# Reading a minibinder interface, variant by variant

The target is a group-specific protein from Bacillaceae. Its binding site combines several helices with neighbouring loops, and the design is an 83-residue helical minibinder.

Target sequence: MKFYIASSLSNKEQVRYLASRLEEKGFLHTYDWTKNENVNTLEKLAAIGEAEKAAVMDANFFILVLPGGFGSHTELGMAIGSGKRIYIYSASNEPFNPEKTTTFYHIDGISKFVGDFDQFVGHIIKMELAYNA

Starting binder: SFFDIPIDDGKMADLWLSSQLEAFEKYKDEIDSMSEEEFEKKFAELLEKKAGDEFKDFFKKNGITEEDMYQMFAAIYYAIKNS

Predicted structure:
Amino acid sequence: MKFYIASSLSNKEQVRYLASRLEEKGFLHTYDWTKNENVNTLEKLAAIGEAEKAAVMDANFFILVLPGGFGSHTELGMAIGSGKRIYIYSASNEPFNPEKTTTFYHIDGISKFVGDFDQFVGHIIKMELAYNA
Amino acid sequence: SFFDIPIDDGKMADLWLSSQLEAFEKYKDEIDSMSEEEFEKKFAELLEKKAGDEFKDFFKKNGITEEDMYQMFAAIYYAIKNS
Repeated sequence: MKFYIASSLSNKEQVRYLASRLEEKGFLHTYDWTKNENVNTLEKLAAIGEAEKAAVMDANFFILVLPGGFGSHTELGMAIGSGKRIYIYSASNEPFNPEKTTTFYHIDGISKFVGDFDQFVGHIIKMELAYNA
Repeated sequence: SFFDIPIDDGKMADLWLSSQLEAFEKYKDEIDSMSEEEFEKKFAELLEKKAGDEFKDFFKKNGITEEDMYQMFAAIYYAIKNS
């Protein structure tokens, strides 16, 4: 089973840790955008964009590590629209505060997790191993 | 994503996601006969109908370039076509 992780570069260490833990369990990372270096041309930017859009669609499950931006939320929309299994992480309840949240975090089939990141990683592994059993 | 311009307004995130999902529903059956350029025009019209100039103003306010916007539109086109 293949996965894609959407987030911002500020969260790259969490993204790398999550990817490593999933790969240890035999899951396949569709594209690791955190490994891009020296992105100094429009040609390199376009290649990253092409890889990202293909990788979202190739995934069996999709993970959003909040906070994220317009890119991450474009990818979330792609995952929802294509019927992917979706997991959303936040360190706090703030993104899910009714005054500030988007309704699309709260639709059926989206797994929301608040709290410890290691527990989130363990939750995904448990859910995806049970799904494939 | 590698470049991920911050979004800190749940109402704008909601409008953005609802626009994408409306496009999925509206264009799924005709997407194979639609070019990427055609889709981009239709999605821009959909955004304008849904929010008027609010998306343009919000994109400008948050530093989202026209090129960034079209890259996101191209990703949505790809997703609908491959759904």

Every structure and binding verdict here comes from computation, not experiment. Each variant is compared with the template, the best design so far. Residues belong to the binder unless marked as the target's.

## I5→L/Y78→N/S83→L

Is this combination harmful or helpful?

Result: Very harmful, by prediction. No reliable binding pose emerges. In the template, Y78 on helix 4 lies against target K53, A54 and M57, a surface the smaller asparagine may cover poorly.

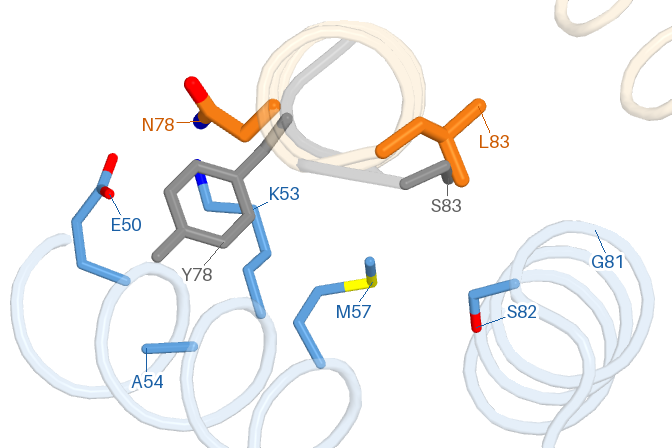
Y78→N and S83→L near target K53, A54 and M57, with old side chains gray, new ones orange and target residues blue. Each close-up shows one of several predicted models, with close polar atoms joined by dashes; the discussion ignores those that don't recur across predictions.

## I7→L/Q71→F

How does predicted affinity respond?

Result: It rises, and this becomes the template. Loop residue L7 keeps isoleucine's contacts with target G69, F70 and H73. On helix 4, Q71 had no stable partner, whereas F71 meets target L45 and A46. This added hydrophobic contact plausibly helps.

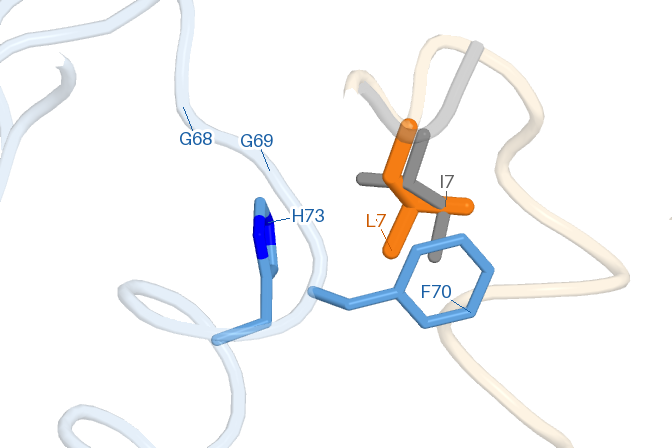
I7→L beside target G69, F70 and H73.

## L7→I/L17→I/L21→K

Would these replacements be worth keeping?

Result: No, predicted binding declines sharply, leaving no dependable pose. On helix 1, L17 and L21 both touched target F104. Lysine probably suits that oily patch badly.

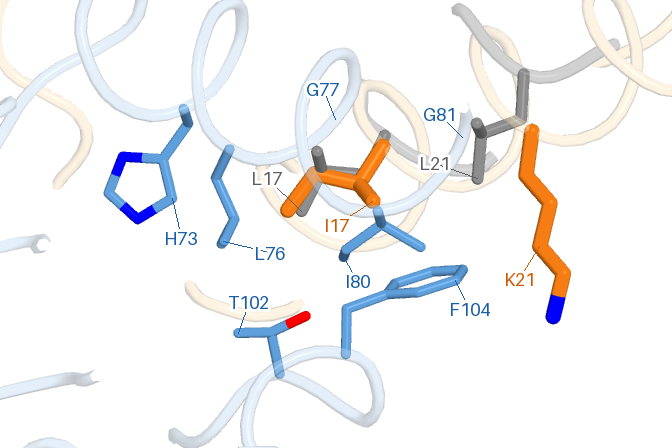
L17→I and L21→K near target H73, I80 and F104.

## D4→Y/D14→N/Q20→S

Do these changes hurt or help?

Result: They hurt badly in the prediction, and the binder cannot be placed with confidence. All three original residues made hydrogen bonds: D4 to target S8, S72 and the G69–S72 backbone, D14 to target T102 and T103, and Q20 to target T74. Tyrosine is unlikely to fit aspartate's niche.

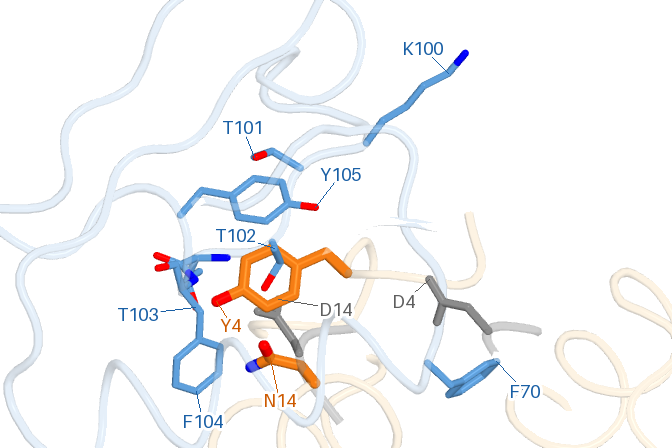
D4→Y and D14→N, laid onto the template's pose, near target F70, T102 and T103.

## L21→F/F58→Y

What happens to predicted affinity?

Result: It rises, and both replacements carry forward. L21 reached only target F104, while the larger F21 also covers target G77, I80 and G81. Glycines leave room for a ring, which may explain the gain. Y58, on helix 3, preserves contact with target F70.

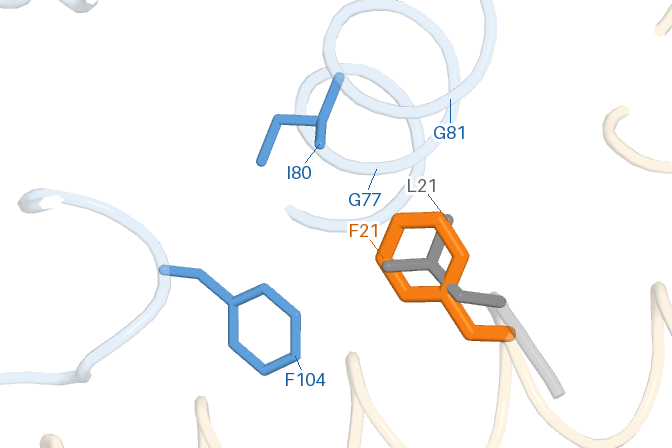
L21→F among target G77, I80, G81 and F104.

## G10→H/I64→M/N82→A

Is this set worth adopting?

Result: No, modelled binding declines steeply. G10 shared a backbone hydrogen bond with target K100; H10 merely rests against target K100 and T101. A82 gives up contact with target K53 and A54, and M64 finds no lasting partner. Glycine's flexibility may have enabled the lost bond.

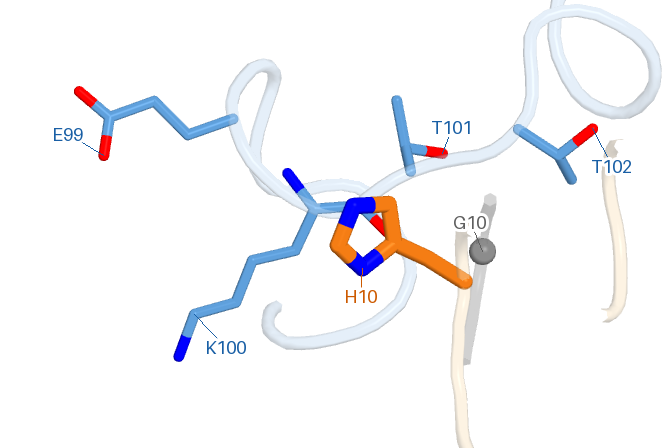
G10→H beside target K100 and T101.

## F2→Y/F59→Q/Y78→L

Is this trio harmful or helpful?

Result: Helpful, by prediction, and it becomes the template. Y2 keeps most of the loop's contacts, including target L9, V39 and I48, but loses target W33. Q59 leaves target F70 as F55 arrives there. Position 78 shifts from target E50 and K53 to target G49 and E50. These exchanges do not clearly explain the gain.

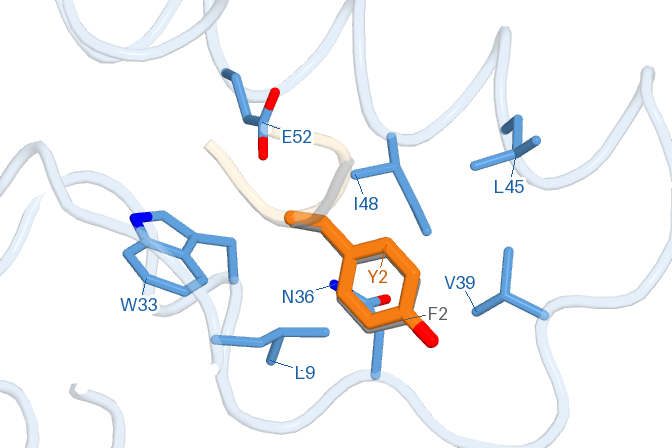
F2→Y among target L9, W33, V39 and I48.

## D4→S/N82→W/S83→I

Which way does predicted affinity move?

Result: It falls. Of aspartate's hydrogen bonds, S4 retains only that to target G69, and S1 loses bonds too. At the other end, W82 bonds to target E50, and I83 settles against target M57 and M78. These additions apparently cannot repay the thinner network.

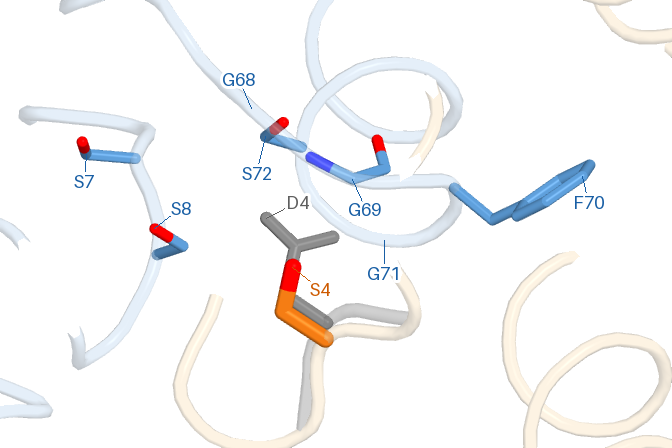
D4→S beside target S8 and G69–S72.

## I5→E/I76→L/L78→P

Would these changes earn a place?

Result: No, expected binding declines greatly. E5 keeps its backbone bond to target F70 but loses isoleucine's packing there. L76 still meets target T74. P78 trades target G49 and E50 for target K53, and proline may distort helix 4.

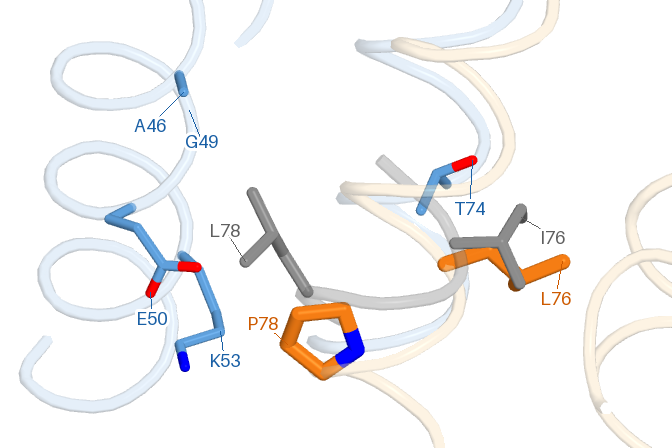
L78→P and I76→L near target G49, E50, K53 and T74.

## S1→W/L78→T

Is this pair harmful or helpful?

Result: Strongly harmful, as modelled. W1 touches target E52, G71 and E75 but forfeits serine's bonds to target S7, G71 and S72, and D4 loses its bond to target S8. Bulk seems to unsettle this polar pocket. T78 also lets go of target G49 and E50.

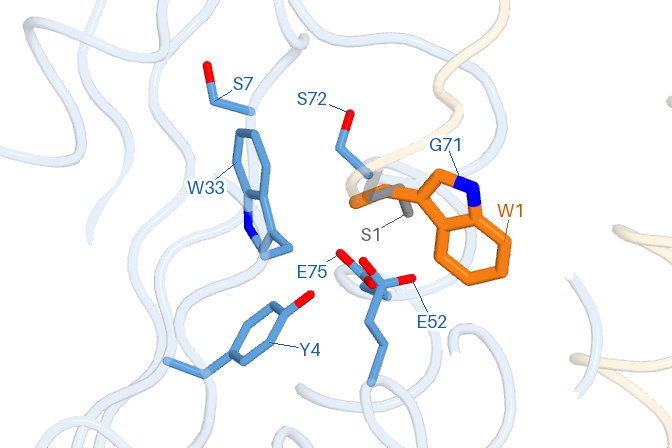
S1→W among target S7, E52, G71, S72 and E75.

## D4→L/D14→Q

How does predicted affinity change?

Result: It plunges, and no trustworthy pose remains. Leucine's side chain cannot accept hydrogen bonds from the target's G69–S72 backbone. Glutamine, longer and uncharged, may fit target T102 and T103 less well than aspartate.

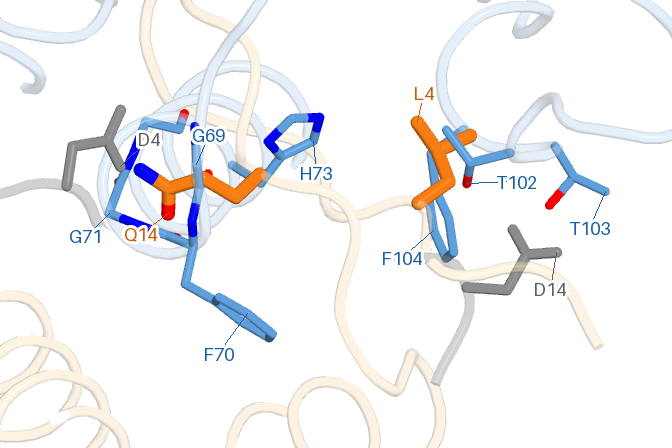
D4→L and D14→Q, laid onto the template's pose, near target G69–S72, T102 and T103.

## D9→E/L17→I/A75→P

Should these replacements stay?

Result: No, predicted binding declines heavily. I17 still meets target H73 and F104, while positions 9 and 75 were marginal contacts already, so these contacts explain little. Proline inside helix 4 is a suspect, since it breaks the helix's own hydrogen bonding.

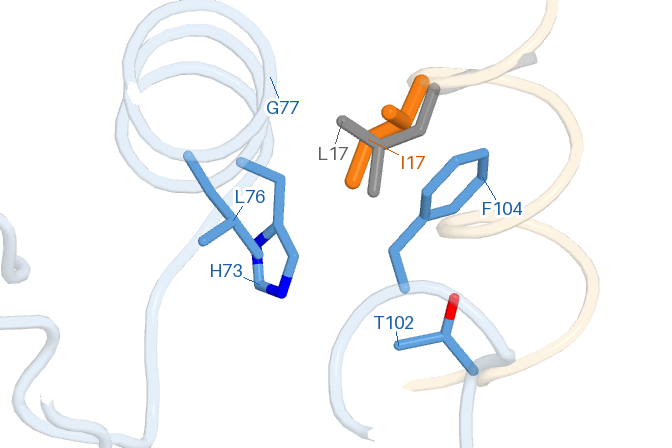
L17→I beside target H73 and F104.

## Q20→F/Y58→F/S83→L

Do these replacements harm or help?

Result: Neither, by prediction, so the template stays. F20 exchanges a hydrogen bond to target T74 for contact with target G77 and M78. F58 still meets target F70, and L83 gains contacts around target M57, but F21 loses target G81. Gains and losses may cancel.

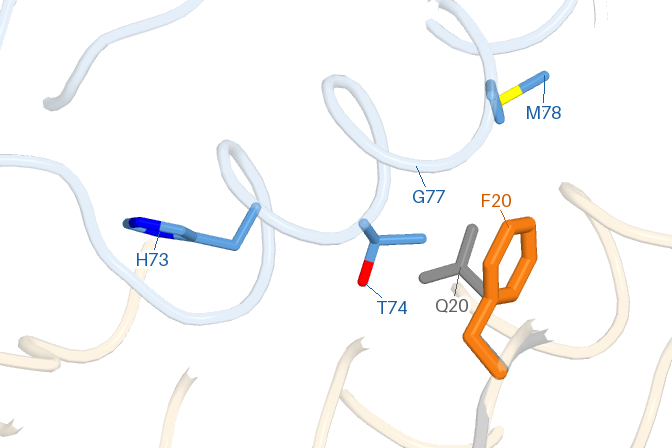
Q20→F near target T74, G77 and M78.

## D4→S/Y58→M

What becomes of predicted affinity?

Result: It falls steeply, with no credible pose. S4 kept a pose in the earlier variant, so removing Y58's ring from target F70 may compound the damage, though the accompanying replacements differ.

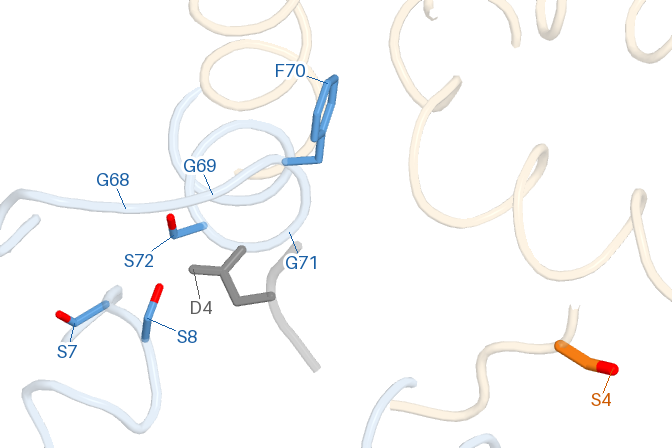
D4→S, laid onto the template's pose, beside target S8 and G69–S72.

## G10→K/M12→Y/Y58→L

Is this combination worth keeping?

Result: No, computed binding declines drastically and the pose is uncertain. G10 bonded to target K100, while M12 and Y58 both touched target F70. Disturbing both patches together may be too much.

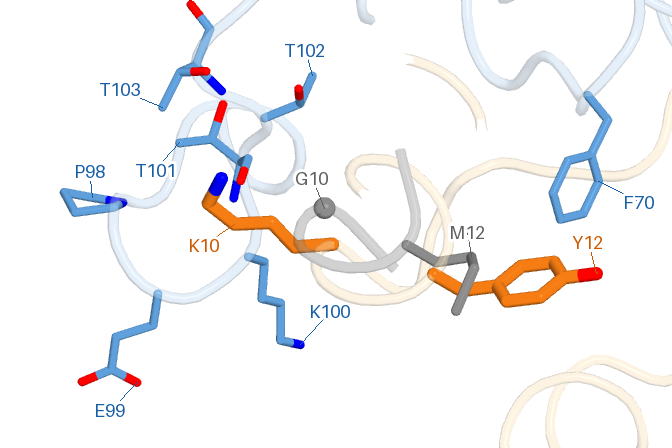
G10→K and M12→Y, laid onto the template's pose, near target F70 and K100.

## F3→Y/L17→A/Q20→R

Are these changes harmful or helpful?

Result: Very harmful, the prediction says, with no convincing pose. F3 only grazed the target. Alanine is probably too short to reach target H73 and F104 as L17 did, and arginine may crowd target T74.

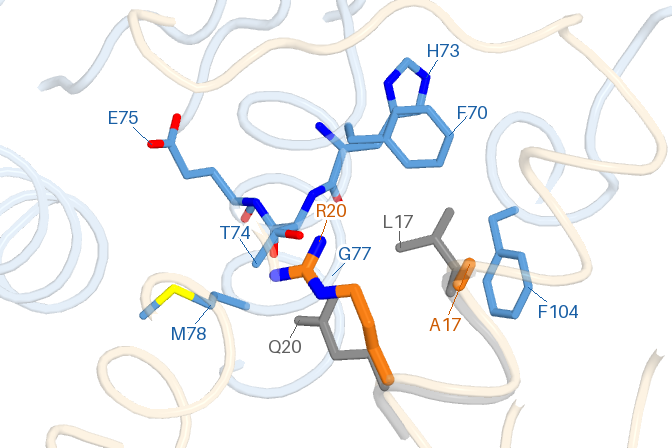
Q20→R and L17→A, laid onto the template's pose, near target H73, T74 and F104.

## Q20→F/F71→M/L78→Y

Where does predicted affinity go?

Result: It holds steady, and the template stays. F20 again trades target T74 for target G77 and M78. M71 preserves contact with target L42 and L45, suggesting that a ring is optional there. Y78 keeps target E50 but loses target G49.

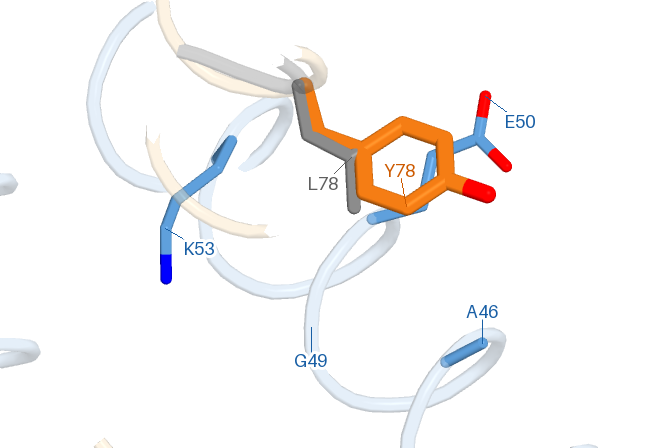
L78→Y near target G49, E50 and K53.

## The final design

The best design carries F2→Y/I7→L/L21→F/F58→Y/F59→Q/Q71→F/Y78→L. It is predicted to bind far better than the start, with a confidently modelled interface.

Final binder: SYFDIPLDDGKMADLWLSSQFEAFEKYKDEIDSMSEEEFEKKFAELLEKKAGDEFKDYQKKNGITEEDMYFMFAAIYLAIKNS

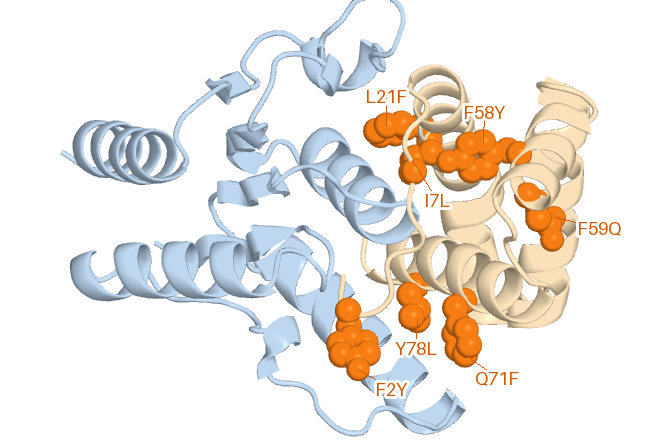
The final complex, with the target pale blue, the binder pale orange and side chains that differ from the start as orange spheres.

## What this target wants

Replacements always came in groups, so preferences at single positions are inferences.

The predictions favor small polar anchors: S1 near target S7 and E75, and D4 against the target's G69–S72 backbone. They also favor G10 beside target K100, and D14 at target T102 and T103.

Around these anchors, they favor nonpolar cover. An aromatic at position 2 meets target L9, V39 and I48. I5, L7, M12, W16 and an aromatic at 58 surround target F70. L17 and F21 cover target F104, and phenylalanine or methionine at 71 meets target L42 and L45. Position 20 tolerates glutamine or phenylalanine, and position 78 leucine or tyrosine.

The predictions argue against replacing D4, enlarging S1 or G10, putting charge at positions 5 or 21, and placing proline in helix 4. Extra contacts at the binder's C-terminus do not appear to make up for a weakened anchor.